# Tuning a minibinder against an AcrR-family regulator

The target is a DNA-binding transcriptional regulator of the AcrR family, or possibly one domain of it. The binding site is largely helical and mixes nonpolar side chains with charges of both signs.

Target sequence: MPVPKGSTIDPARTRATILEAATAVLYERGIDGIGVAELCTRIGVSKETLYRHFGTKEDLVEATLRHRSERITQWLAAAAEAAGDDPRDQLAAVFDALQRWYDDPVFRGCAMLNAAAQHHVEPVRAITARHLGRYLDLLTGIAERAGAPDPPALGRQLLMLVEGATVVAAHHDSAGAGDQARQAALTLLAAAGAREPARAPSTGISSSTGSSTLELPWTNS

Starting minibinder, 67 residues: GPVTREEAEETLDDALWLAWEENYPDAILEFNKVLEMLEELIDTDPDNADEYQDVYDMVEKSIKKIQ

Modelled complex:
């Protein structure tokens, strides 16, 4: 649709509308699963308009991955906030939201991992690191409110459960992947909370298990 | 004969398609043709020169991004 001369169209709003629509289409179809003519038809813009806002296919792909990362992490943060002030309820709400996502018919796994599989390794690496950082901030915040003795360490363990659940849901079975990760996450949180602030030593697991260690199995038995 | 607006638009559409397919060498060739067409259109159709200059600037940015 042509824009009349002298129009007060806000370019940032137009870019945001294109970005929203393109993010959904590229997630559903995959980055290589749709040509530019069909993409432009689906989002309702000309090729020229698309390129004015994004410059290259790579620029568009990066923008859609950042947009999706922001949307899903904000959605999870909102789920945690809606659960009230108890960090156990907040953590449960994050995994309940993840299970609802896994059950959604449009679920296609992690957008960042999907992009990496298609050939966008370097830009995807930076975007993925930022994405995981957003998850880590959320999870570490919950661990801090729960009084964990080492919130960054617990946050990283919880992140492994989030990412593991997403991979299992995408590539094996989405049914219950989030529910099982939720159960594991709450067990970890309870175990961390059970360690009182007294400067308790580690669990007492013997470090001497290596003193009679057998030869490594790959040393050609 | 003289370059028309329609010819420049068709050439730009081809260049954008080539760039999307990541055929950057051919996209750059078509983009450079568009730049020449737009330079001519600015002179021969001055009532629309601002529009042609705006497209020219976009094409230059596109070439720089994919070179």
């Amino acid at each position: 649709m042509p824009v009349p001369k002298g129009s007060t169209i806000d370019p940032a709003r137009t870019r945001a509308t294109i970005l929203e629509a393109a993010t959904a289409v590229l997630y559903e179809r995959g980055i290589d699963g749709i040509g530019v003519a069909e993409l432009c038809t689906r989002i309702g813009v000309s090729k020229e308009t698309l390129y004015r806002h994004f410059g290259t296919k790579e620029d568009l792909v990066e923008a859609t991955l950042r947009h999706r990362s922001e949307r899903i992490t904000q959605w999870l943060a909102a789920a945690a906030e809606a659960a009230g002030d108890d960090p156990r309820d907040q953590l449960a709400a994050v995994f309940d939201a993840l299970q609802r996502w896994y059950d959604d018919p449009v679920f296609r796994g992690c957008a960042m991992l999907n992009a990496a599989a298609q050939h966008h390794v370097e830009p995807v690496r930076a975007i993925t690191a930022r994405h995981l950082g957003r998850y880590l901030d959320l999870l570490t915040g919950i661990a801090e409110r729960a009084g964990a003795p080492d919130p960054p360490a617990l946050g990283r363990q919880l992140l492994m459960l989030v990412e593991g659940a997403t991979v299992v849901a995408a590539h094996h079975d989405s049914a219950g992947a989030g529910d099982q990760a939720r159960q594991a996450a709450l067990t970890l949180l309870a175990a961390a909370g059970a360690r009182e602030p007294a400067r308790a030593p580690s669990t007492g697991i013997s470090s001497s298990t290596g003193s009679s260690t057998l030869e490594l199995p790959w040393t050609n038995s | 004969g003289p370059v028309t607006r329609e010819e420049a638009e068709e050439t730009l559409d081809d260049a954008l398609w080539l760039a999307w397919e990541e055929n950057y060498p051919d996209a750059i060739l078509e983009f450079n043709k568009v730049l020449e067409m737009l330079e001519e259109l600015i002179d021969t159709d001055p009532d629309n020169a601002d529009e042609y200059q705006d497209v020219y600037d976009m094409v230059e940015k596109s070439i720089k991004k994919i070179q």

The target's V36, L39, Y51 and L60 offer nonpolar surface, while K47, E48, R52, K57 and D59 supply charge. The binder meets them with helices 1 and 3. All structures and binding changes here come from computation, and none has been measured.

Each design makes one edit to the parent sequence, meaning the best sequence so far, and is compared with it. Edits always refer to binder residues.

## D54K

D54, on binder helix 3, forms a salt bridge with the target's R52. What happens when D54K reverses its charge?

Predicted affinity falls, and the edit is dropped. The binder cannot be placed on the target with confidence, but a likely cause is that lysine turns an attraction to R52 into a repulsion.

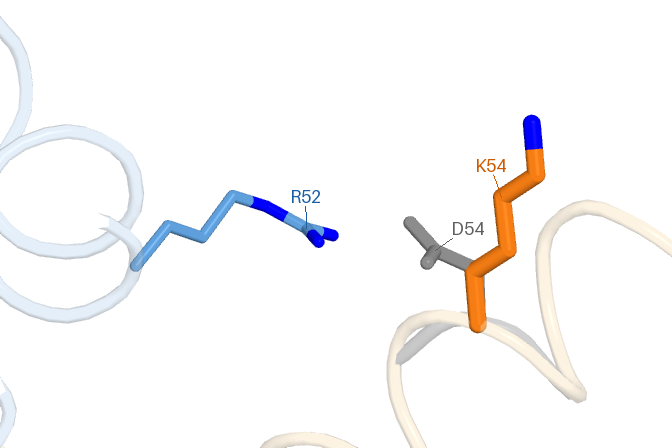
D54K is overlaid on the parent's pose beside target R52, with the old side chain gray, the new one orange and the target blue. Here and below, any dashes link polar atoms that lie close in one sampled model; the text counts only contacts that most of the models share.

## W20Q

W20, on binder helix 1, lies against the target's V36, L39, Y51, K57 and L60, and its backbone hydrogen-bonds to Y51. Can glutamine take its place?

W20Q is predicted to be deleterious, so W20 stays. No reliable complex emerges. Glutamine is smaller and polar, and probably cannot cover the surface that tryptophan's fused rings bury.

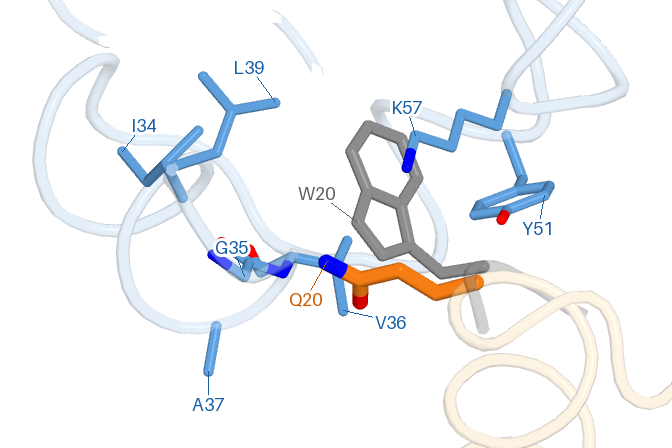
W20Q is overlaid on the parent's pose among target residues including V36, L39, Y51 and K57.

## W20K

Lysine has a long hydrocarbon stem and a charged tip. How does W20K fare on the same patch around the target's V36 and L39?

Computed binding goes down, leaving the parent sequence unchanged. The binding geometry is uncertain, though a flexible chain is presumably a poor substitute for a flat ring, and its charge may be unwelcome near the target's K57.

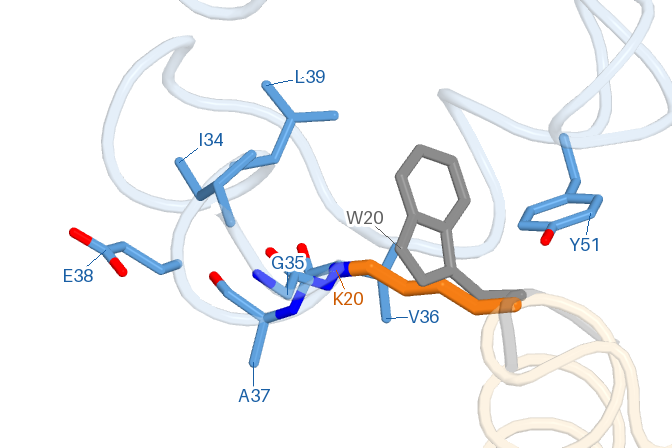
W20K is laid onto the parent's pose near target I34, V36, E38, L39 and Y51.

## V55A

V55, on binder helix 3, only grazes the target's E48 and R52. Does trimming it to alanine matter?

V55A is inferior by the score and is set aside. The design has no dependable pose, and such slight contacts do not explain the loss. Valine may help support the binder's own fold.

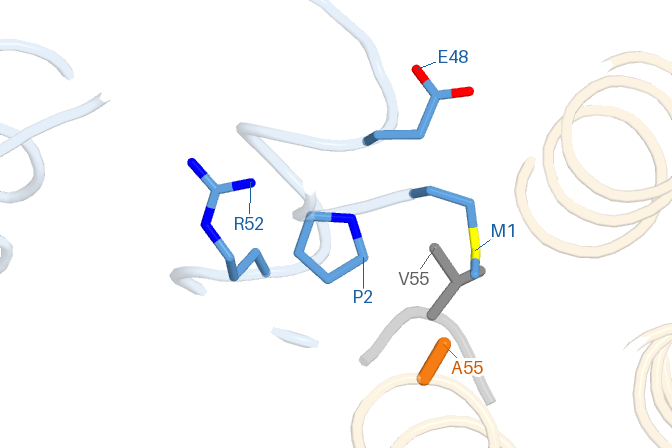
V55A is shown with target M1, P2, E48 and R52.

## L12F

L12, on binder helix 1, makes marginal contact with the target's E48. What does the larger side chain of L12F do here?

Predicted affinity falls, so leucine remains. With the binder's placement unresolved, the reason is a guess: a rigid aromatic ring may fit this spot less easily than leucine does.

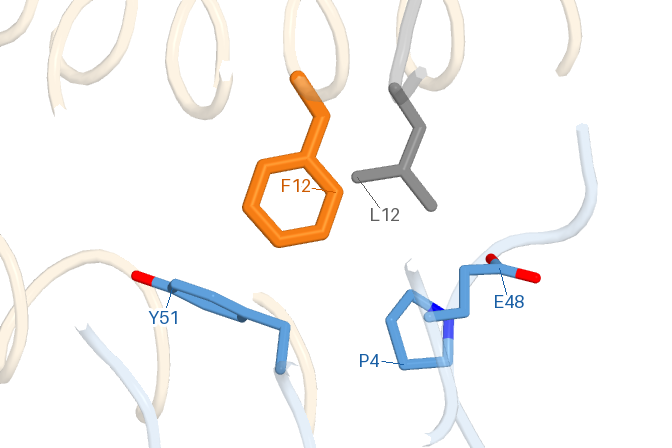
L12F appears beside target P4, E48 and Y51.

## S62N

S62, on binder helix 3, just reaches the target's G55. How does S62N, which stays polar but adds size, compare?

The edit is predicted to be deleterious and is not kept. Its contacts cannot be assigned reliably. Asparagine may be too bulky so close to the target's backbone, or may sit poorly in the helix.

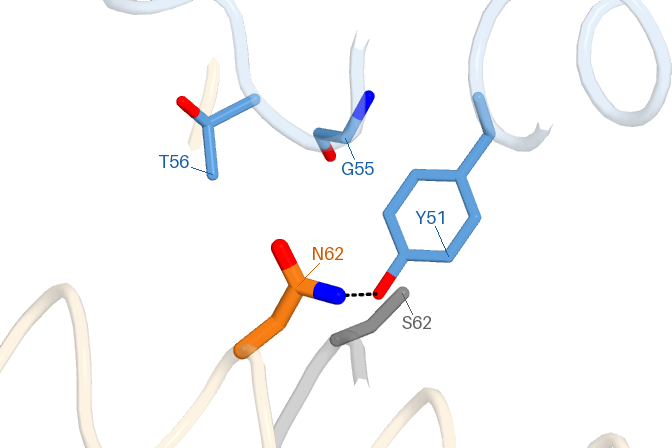
S62N is drawn with target Y51, G55 and T56.

## D54E

D54E keeps the negative charge that pairs with the target's R52 and lengthens the side chain by one carbon. What comes of the extra reach?

Computed binding goes down, and aspartate is retained. The modelled complex is again uncertain. Since both lysine and glutamate lose here, the salt bridge may depend on length as well as charge.

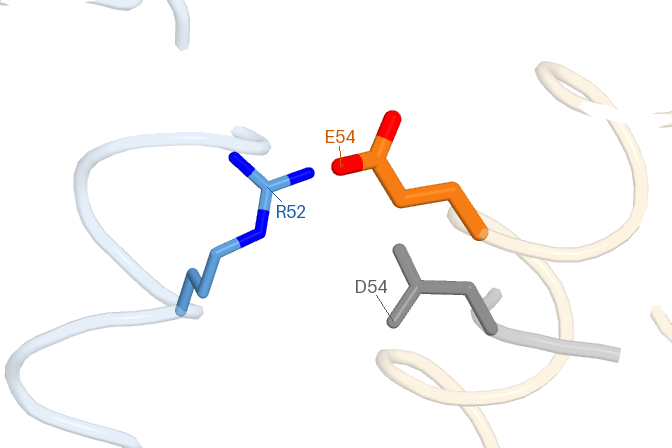
D54E is shown next to target R52.

## I66D

I66, near the end of binder helix 3, brushes the target's T56. Is aspartate a better or worse neighbour?

I66D is inferior by the score and is discarded. There is no trustworthy pose to inspect. Aspartate tends to destabilize the C-terminal end of a helix, which could matter more than the light contact.

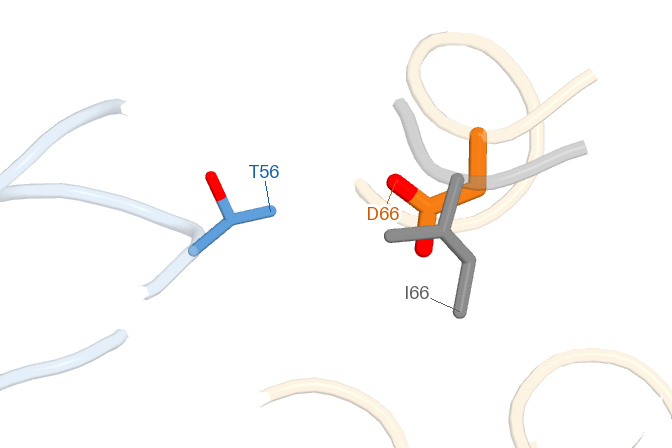
I66D appears with target T56.

## W20I

W20I keeps a nonpolar side chain against the target's V36, L39, Y51, K57 and L60. Is that enough?

Predicted affinity falls, so the parent sequence stands. The binder finds no well-defined position. Taken with glutamine and lysine, this suggests that the site needs tryptophan's size and shape along with its hydrophobicity.

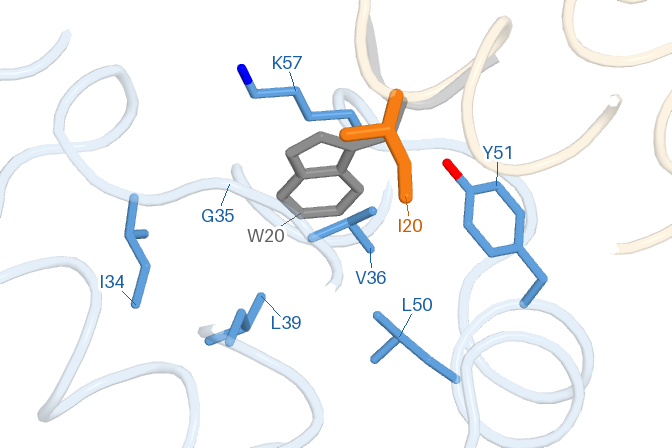
W20I is overlaid on the parent's pose near target V36, L39, L50, Y51 and K57.

## A19W

A19, on binder helix 1, scarcely reaches the target's Y51. What follows when A19W replaces its methyl group with the largest side chain?

The edit is predicted to be deleterious and is left behind. No convincing arrangement of the two chains results. The rigid double ring may be more than the space beside Y51 can hold.

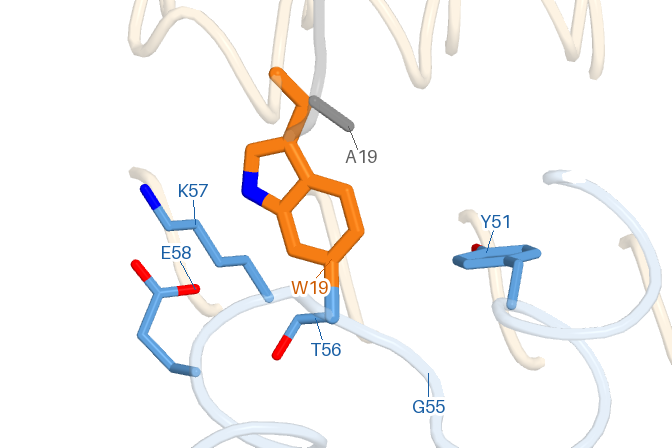
A19W is drawn with target Y51, G55, T56, K57 and E58.

## D13L

D13, on binder helix 1, rests against the target's K47 and forms a salt bridge with it. Can D13L, which offers only nonpolar contact, do the job?

Computed binding goes down, and D13 stays. The pose is too uncertain to interpret, but contact with the lysine's stem probably cannot repay the lost charge pair.

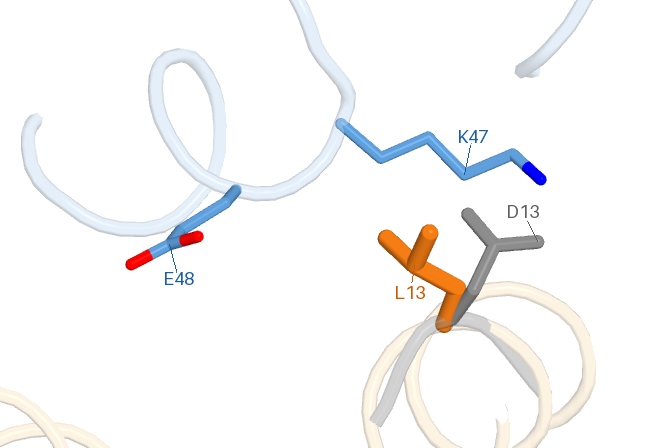
D13L is laid onto the parent's pose beside target K47 and E48.

## A19L

A19L puts a branched, medium-sized side chain where alanine lightly touches the target's Y51. How does leucine fare?

Predicted affinity rises sharply, and this design becomes the parent sequence. L19 packs against Y51, the binder shifts on the target, and binder W20 gains a hydrogen bond to the backbone of target I34. Leucine seems large enough to reach the tyrosine ring, yet able to fit where tryptophan may not. Part of the gain may come from the reseated W20, since an edit can also act through its neighbours.

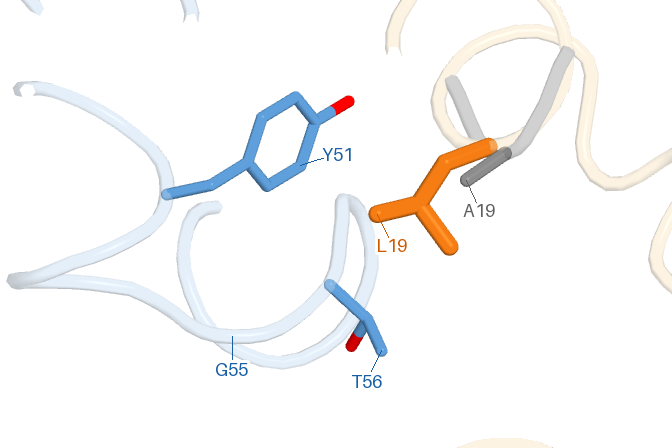
A19L is shown with target Y51, G55 and T56.

## D13M

In the new parent sequence, binder D13 still lies against target K47 and pairs with its charge. Can the flexible methionine of D13M serve instead?

The design is far inferior by the score and is dropped. It can no longer be positioned with confidence. Methionine, like leucine, removes the negative charge, which points to the salt bridge as the feature that matters.

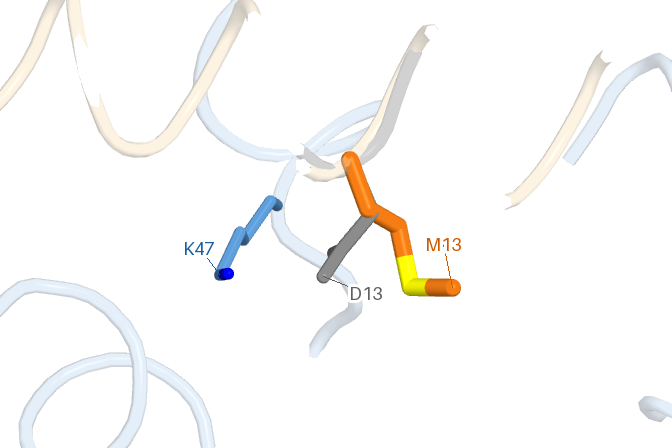
D13M is overlaid on the parent's pose next to target K47.

## W20Y

Binder W20 now contacts the target's G35, V36, L39, K57 and L60, and hydrogen-bonds with I34 and Y51. Does W20Y, another aromatic with a hydrogen-bond donor, suit the site?

Computed binding goes down steeply, so tryptophan is kept. The binder adopts a different pose, with Y20 against target V36, K47 and T56 and hydrogen-bonded to the backbone of G55. Tyrosine's single ring and differently placed donor apparently cannot reproduce tryptophan's fit.

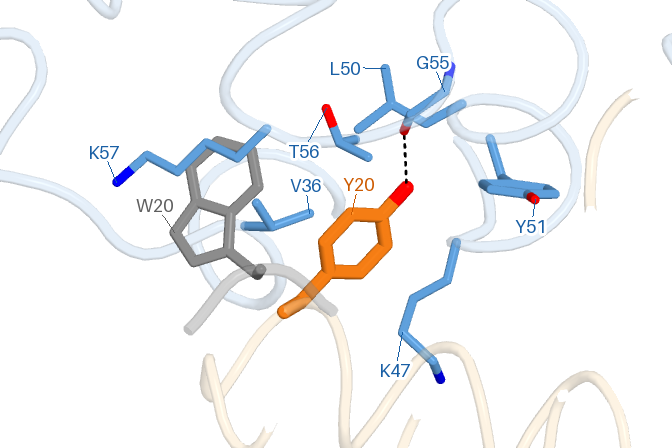
W20Y appears among target residues including V36, K47, Y51, G55 and T56.

## E9I

E9, on binder helix 1, forms a salt bridge with K5 in a target loop. What is the effect of making it nonpolar with E9I?

Predicted affinity falls, and E9 remains. I9 makes no lasting contact with the target. Binder W20 gains contact with target L50, and binder S62 gains a hydrogen bond to target Y51. However, W20 loses its bond to target I34 and its contact with G35, while binder D13 stops packing against target K47. These losses, together with the K5 salt bridge, probably outweigh the gains.

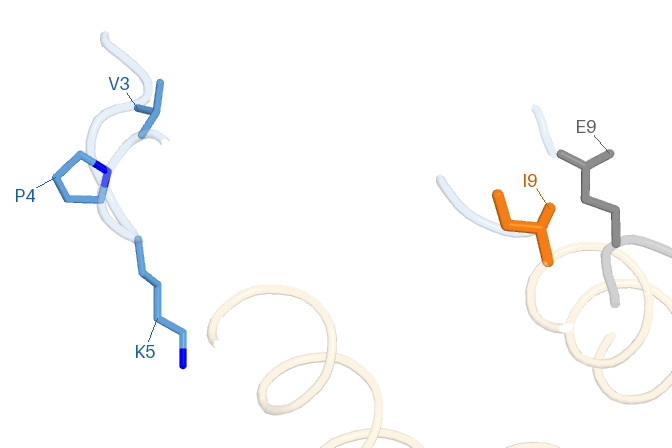
E9I is drawn with target V3, P4 and K5.

## W17D

W17, on binder helix 1, only skims the target's V36 and K47. What happens when W17D trades this large aromatic for a small acid?

The edit is predicted to be beneficial and is carried forward. D17 forms a salt bridge with K47, and binder L12 now packs against target E48. The tryptophan was likely contributing little, whereas aspartate joins binder D13 in complementing the lysine's charge.

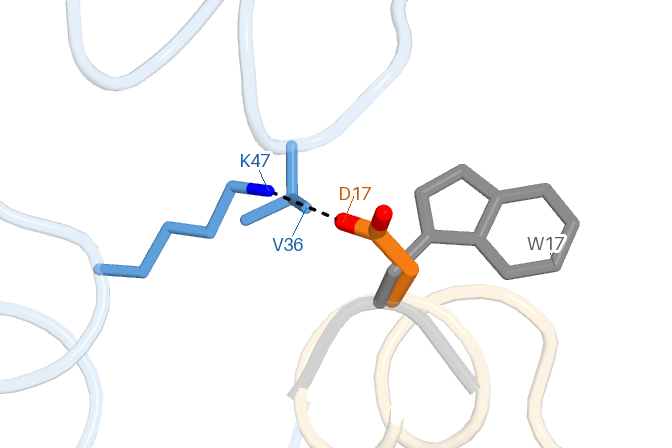
W17D is shown with target V36 and K47.

## What this target favors

The best design overall is W17D/A19L, which is far superior to the start by the score and has a confidently predicted interface.

Final sequence: GPVTREEAEETLDDALDLLWEENYPDAILEFNKVLEMLEELIDTDPDNADEYQDVYDMVEKSIKKIQ

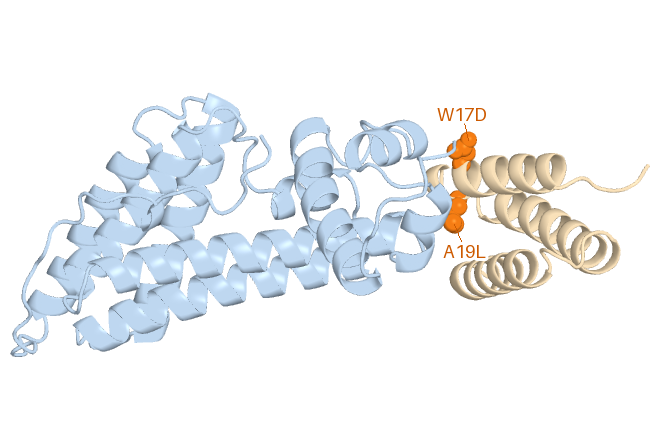
The whole final complex shows the target in pale blue, the binder in pale orange and the W17D/A19L side chains as orange spheres.

The predictions favor a nonpolar centre on binder helix 1. Tryptophan at position 20 covers the target's G35, V36, L39, K57 and L60 and hydrogen-bonds to the backbone of I34. Leucine at position 19 meets target Y51 and outranks both alanine and tryptophan.

Around that centre, they favor binder acids facing the target's positive charges: E9 for K5, D13 and D17 for K47, and D54 for R52.

Binder L16 also contacts target K47, E48 and Y51, binder M58 lies against E48 and R52, and binder K65 touches T56 and pairs with D59. These positions are not varied, so their preferences are unknown. The same holds for binder E22, which sits near the like charge of target E58.

The predictions argue against replacing W20, making positions 9 or 13 nonpolar, and lengthening D54 or reversing its charge. They also disfavor L12F, V55A, S62N and I66D, although those edits are tried only on the starting sequence and their uncertain poses leave the reasons open.